Interviewer: How does a nanobody grip a surface where greasy side chains lie among charged ones? That is the problem posed by this site, largely helical with flanking loops, on 40S ribosomal protein S12 from Pentapetalae.

The target sequence is MSGEGPVVAETPAPAALGEPMDIMTALQLVLKKSLAHGGLVRGLHEGAKAIEKHAAQLCVLAEDCNQPDYLKLVKALCADHNVNLITVPSAKTLGEWAGLCKIDSEGKARKVVGASCVVVKDFGEESEGLHIVQEYVKSH

The starting nanobody is QVQLQESGGGLVQAGGSLRLSCAASGNNIENRVPGWYRQAPGKEREFVAGIIARYTLYADSVKGRFTISRDNAKNTVYLQMNSLKPEDTAVYYCAAFDDRLGKQYWGQGTQVTVSS

Co-folded model of the target and the binder:
């Protein structure tokens, strides 16, 4: 019975080494590549201008913004212009990813200035991170 | 450093109108996100209106009655308040948010009193 027919209890593949990069790590890579390519816009005002000009490919917002009403405004702007949106927990981390910091000789970020909004105009080089982000925004 | 100065508050009858102004000065003021907040006695400060680029957002309680606008040449933000109600009575605060610094700048406030 069980030994000769199709084995209906397929052994689940274990969680393999090399699991897909998580979305926050993928986003960090995407933002770093866009920054290096010159395709990153930082700040609510400059981000909104890029969205209005139809230049925005992705908008990233920090949920811990001191002024959540401004997050509401940017979310509405993205919806009106059909710009994909990802939120992250921390403006400090987003600022660091967007290059709003000084890097010391040990590679550690210092003097991080937060960013509540970062807009990608140009992703730059393709990467596994970009593919993960693009799949994420399609499904969410 | 940013300085904000409100003007235009006062006493007005219900159904009336007022226009508040907020003059801004300081570095990089054009990159900041303007807004208006209000605080009634015994209540928390609440959002009234904000503007980013050409987009505006209003609190539900003021939609259709209040209009936020800006004149970039004068570095001034306005709040046109129409069809005023007694529940609009509050101190109104001009605000400017600089998200690169993570800092909100506030004006001193201007009193608006709406009598029946």

Designer: Residues are numbered sequentially along each chain, without an antibody scheme. The structures are computed, as is every verdict on whether a mutation helps, hurts or preserves binding.

Interviewer: After R54→S in CDR2, how well does the nanobody bind?

Designer: Probably better than before. Arginine rests against the target's E52 and makes a backbone hydrogen bond to it. Serine keeps that bond and adds another, so a short polar group may fit better here. This candidate becomes the parent sequence.

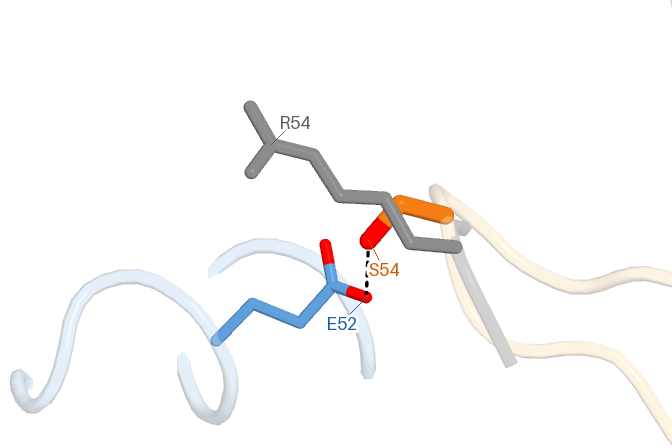
R54→S beside the target's E52, with the old side chain gray, the new one orange and target residues blue. Throughout, dashed lines are the polar contacts of just the one model drawn; the text goes by what most predictions agree on, which may be fewer bonds.

Interviewer: Does R100→K + L101→P, in CDR3, bind more tightly than the parent sequence?

Designer: No, it is predicted to bind about as tightly, so the parent stays. Lysine trades arginine's backbone bond with the target's G114 for a bond to the R42 backbone and contact with its L100 and V113. Proline only grazes the target, where leucine has no steady contact.

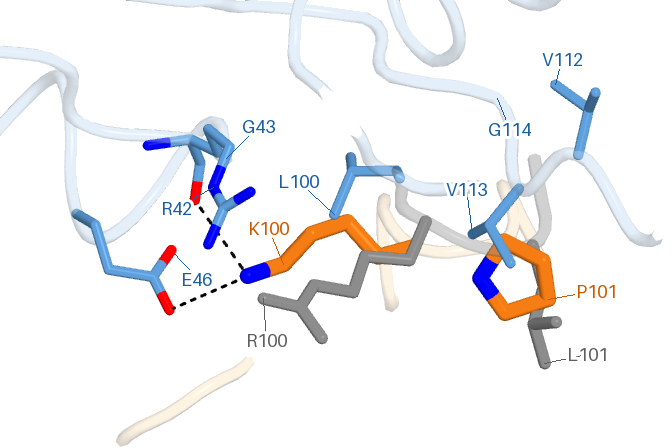
R100→K + L101→P near the target's R42, L100, V113 and G114.

Interviewer: Where does V33→F + R100→V belong: stronger binder, weaker binder or no change?

Designer: Weaker, by prediction. In CDR1, phenylalanine keeps valine's contacts with the target's L44 and Y70 and reaches H45. But V100 loses the G114 bond, and the nanobody's framework Y37 loses its bond to the target's D69. Either mutation could be responsible.

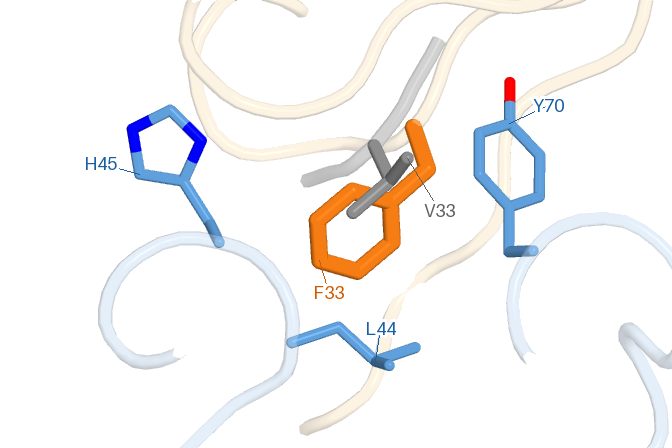
V33→F with the target's L44, H45 and Y70.

Interviewer: A quick check on I52→D + D99→N: gain, loss or wash?

Designer: A large predicted loss, with no dependable model of the complex. In the parent, CDR2's I52 nestles against the target's L44, H45, A48 and L73, while CDR3's D99 bonds to the L44 backbone. Burying a charge in that greasy patch is plausibly costly, though the asparagine may contribute.

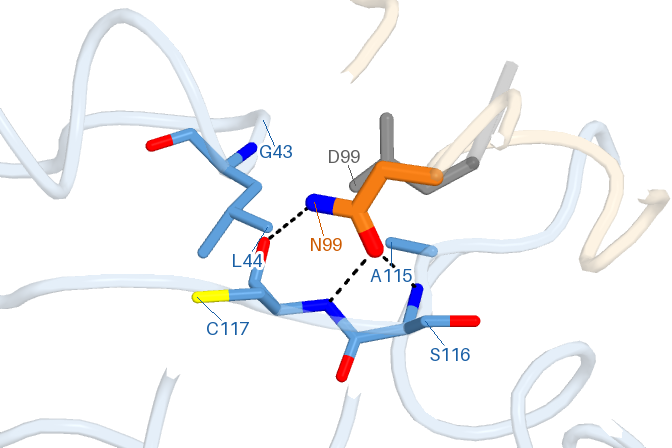
D99→N near the target's G43, L44 and S116.

Interviewer: How does L57→D + R100→D affect recognition?

Designer: It looks essentially the same in the model, and the parent stands. In CDR2, D57 retains leucine's contacts with the target's K72 and L73 and adds a salt bridge to K72. D100 forms bridges with the target's K102 and R110. The cost of stripping water from these charges may cancel their benefit.

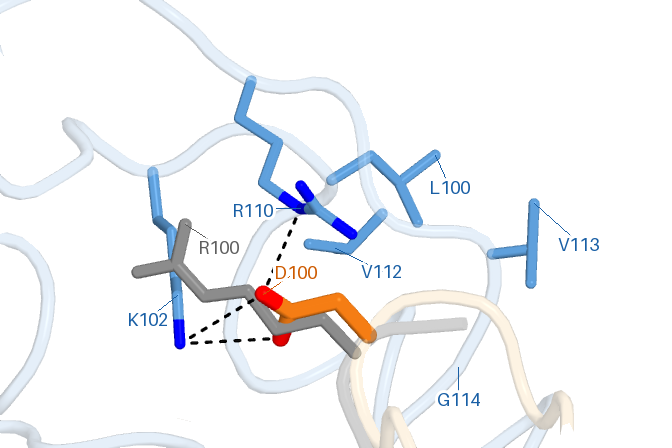
R100→D near the target's K102, R110, V112 and V113.

Interviewer: Would ordering L57→F give me a better binder?

Designer: No, the prediction is an equivalent one, so it isn't kept. The ring holds on to the target's L73 and exchanges K72 for D69 and Y70. This position seems to have some latitude.

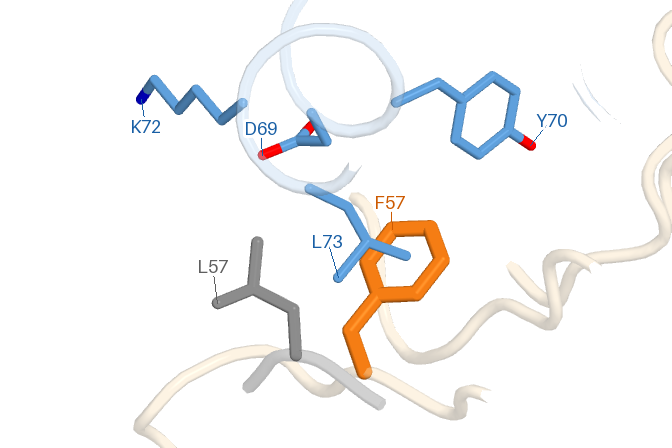
L57→F among the target's D69, Y70, K72 and L73.

Interviewer: How well does the nanobody bind after I52→W + S54→Y?

Designer: Probably far less well, and its placement is too uncertain to read contacts from. Two large rings replace a snug isoleucine and the serine bonded to the target's E52. Crowding is a reasonable guess, but I can't assign it to either.

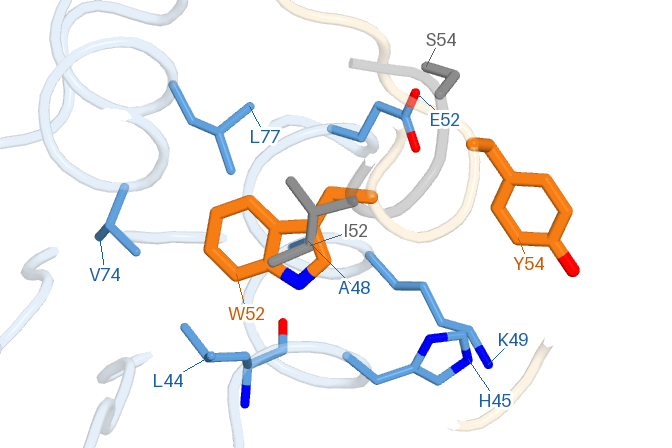
I52→W + S54→Y near the target's L44, H45, A48 and E52.

Interviewer: Is binding tighter with S54→K + L57→W?

Designer: No, it is expected to be weaker. Lysine keeps the backbone bond to the target's E52 but gives up serine's extra bond, and forms no salt bridge despite its charge. Tryptophan touches the target's L73 but loses K72.

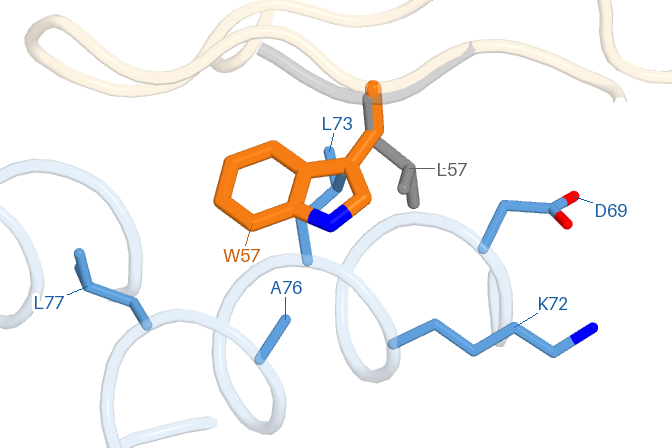
L57→W near the target's K72, L73 and A76.

Interviewer: Stronger, weaker or unchanged for G50→V + S54→P?

Designer: Weaker, as modelled. In CDR2, valine meets the target's Y70 and L73, where glycine only skims L73. Proline, however, has neither a backbone NH nor a hydroxyl, and both bonds from position 54 to the target's E52 vanish. That may outweigh the added contact.

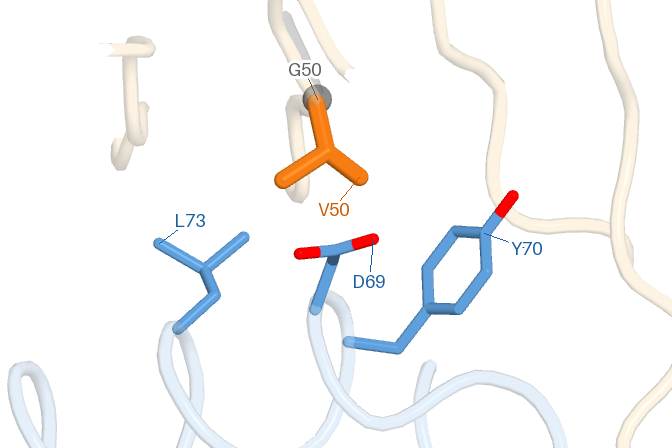
G50→V beside the target's D69, Y70 and L73.

Interviewer: Gain, loss or wash for I51→F?

Designer: A computed loss. This CDR2 residue hardly reaches the target, brushing L73 before and Y70 after. The effect looks indirect: the nanobody's Y37 and Y55 lose their bonds to the target's D69 and E52, perhaps because the ring shifts the loop.

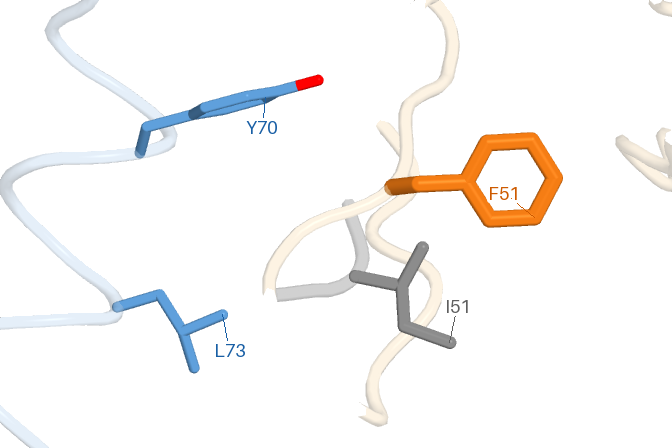
I51→F near the target's Y70 and L73.

Interviewer: Can you help me understand what I52→Y does to recognition?

Designer: It is predicted to suffer. Tyrosine gains a bond to the backbone of the target's H45 but loses L73, and the nanobody's F97 and D99 slip off the target's L44. With this mutation isolated, I infer that the patch suits a compact hydrophobic side chain.

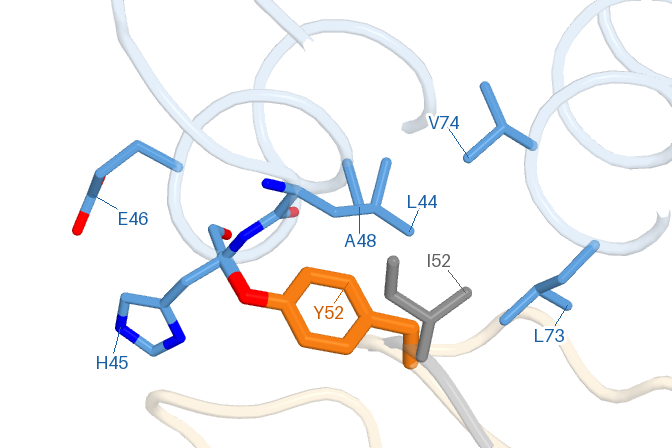
I52→Y among the target's L44, H45, A48 and L73.

Interviewer: If I order A53→V + R100→F, do I get a better binder?

Designer: Yes, according to the prediction, and it becomes the parent sequence. In CDR2, valine keeps alanine's contacts with the target's A48 and K49 and adds E52. Phenylalanine gives up the G114 bond to lie against the target's R42, G43, L100 and V113. Both plausibly bury more surface, and their contributions can't be separated.

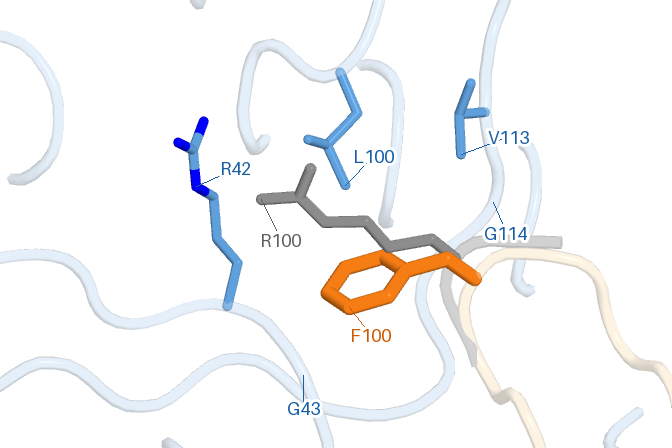
R100→F against the target's R42, G43, L100 and V113.

Interviewer: After Y55→E + L57→W, how is the binding?

Designer: Probably much worse. CDR2's Y55 covers the target's A76, L77 and D80, and bonds to D80 and E52. Glutamate retains only the L77 contact and puts a negative charge near E52, which should repel it. Tryptophan again loses the target's K72.

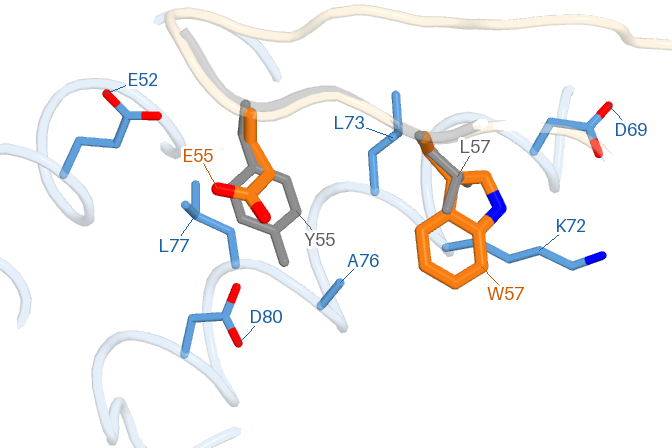
Y55→E + L57→W near the target's E52, K72, L73, L77 and D80.

Interviewer: Does Y55→F + F97→Y bind more tightly than the parent?

Designer: Yes, the model says more tightly, making this the new parent sequence. F55 drops the hydrogen bond to the target's D80 but keeps the other contacts. In CDR3, Y97 touches the same target residues as phenylalanine: L44, C65, Q67 and Y70. The contacts don't explain the gain.

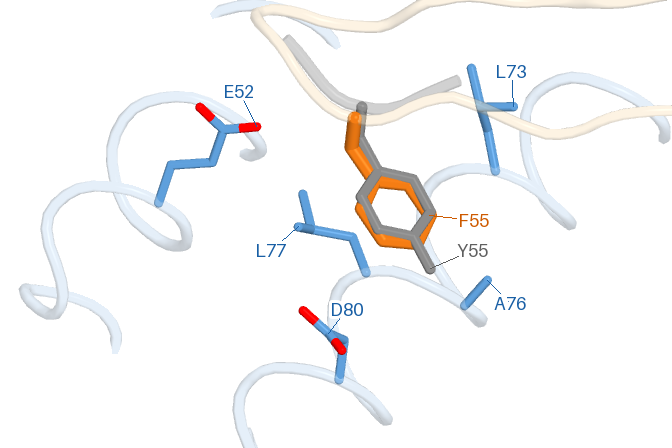
Y55→F beside the target's E52, A76, L77 and D80.

Interviewer: Which bin for V53→L: stronger, weaker or no change?

Designer: Predicted weaker. Leucine adds the target's H45 to valine's contacts, but the nanobody's S54 and F55 both lose their backbone bonds to the target's E52. The longer side chain may push the loop out of position.

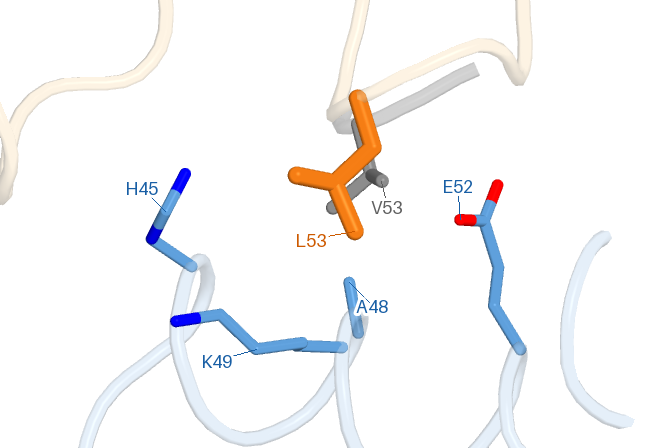
V53→L among the target's H45, A48, K49 and E52.

Interviewer: And L57→D + Y97→N: gain, loss or wash?

Designer: A large loss in the prediction. Of tyrosine's target partners, asparagine keeps only Q67, and the nanobody's Q104 lets go of the target's Y70. D57 is tolerated in an earlier pairing, so I suspect the missing ring, though this time the aspartate also lacks its bridge to the target's K72.

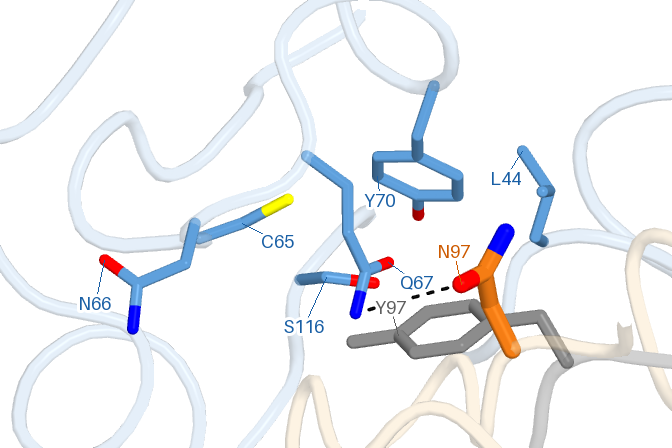
Y97→N near the target's L44, C65, Q67 and Y70.

Interviewer: What happens to recognition with I51→V + S54→L?

Designer: It is expected to suffer. Valine, like isoleucine, only brushes the target's L73. Leucine forfeits both of serine's bonds to the target's E52, which seems the likelier cause.

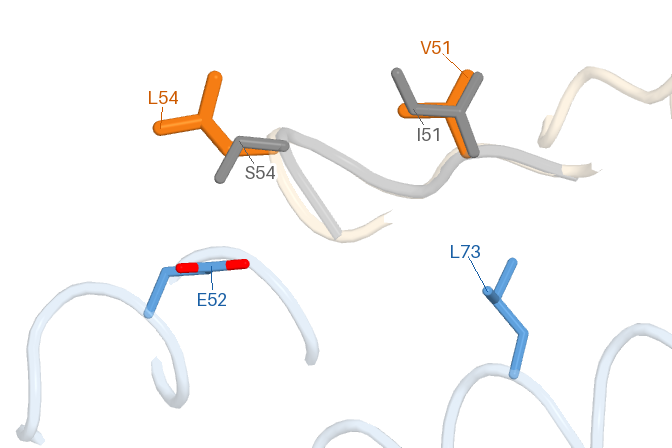
I51→V + S54→L near the target's E52 and L73.

Interviewer: Which candidate comes out best overall?

Designer: The one carrying A53→V + R54→S + Y55→F + F97→Y + R100→F. It is predicted to bind far better than the start, with a confidently modelled interface.

Its sequence is QVQLQESGGGLVQAGGSLRLSCAASGNNIENRVPGWYRQAPGKEREFVAGIIVSFTLYADSVKGRFTISRDNAKNTVYLQMNSLKPEDTAVYYCAAYDDFLGKQYWGQGTQVTVSS

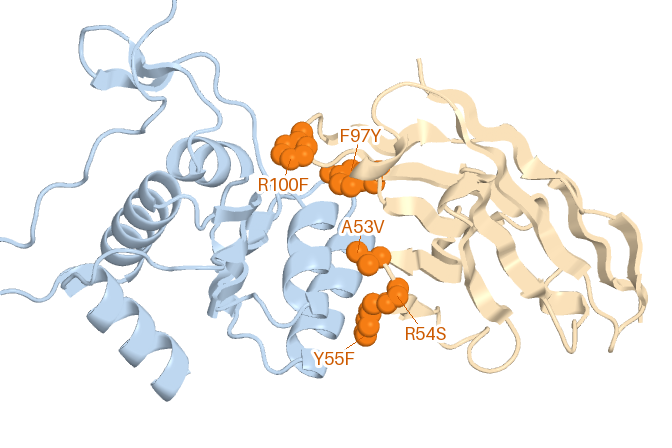
The final complex, with the target pale blue, the nanobody pale orange and side chains that differ from the start as orange spheres.

Interviewer: So what does this target want from a binder?

Designer: The predictions favor a closely fitted hydrophobic core with hydrogen bonds around it. In CDR2, that means isoleucine at 52 against the target's L44, A48 and L73, valine at 53, serine at 54 bonding to the target's E52, and a ring at 55 over its A76 and L77. In CDR3, they favor a ring at 97 against the target's L44 and Y70, and the best candidate has phenylalanine at 100, although that position and 57 tolerate some variety. The nanobody's V33, Y37, F47, D99 and Q104 supply supporting contacts.

The predictions count against extra bulk at 51, 52 and 53. On the evidence of paired mutations, they also discourage acids at 52 or 55, removing the ring at 97, and giving up serine's bonds to the target's E52.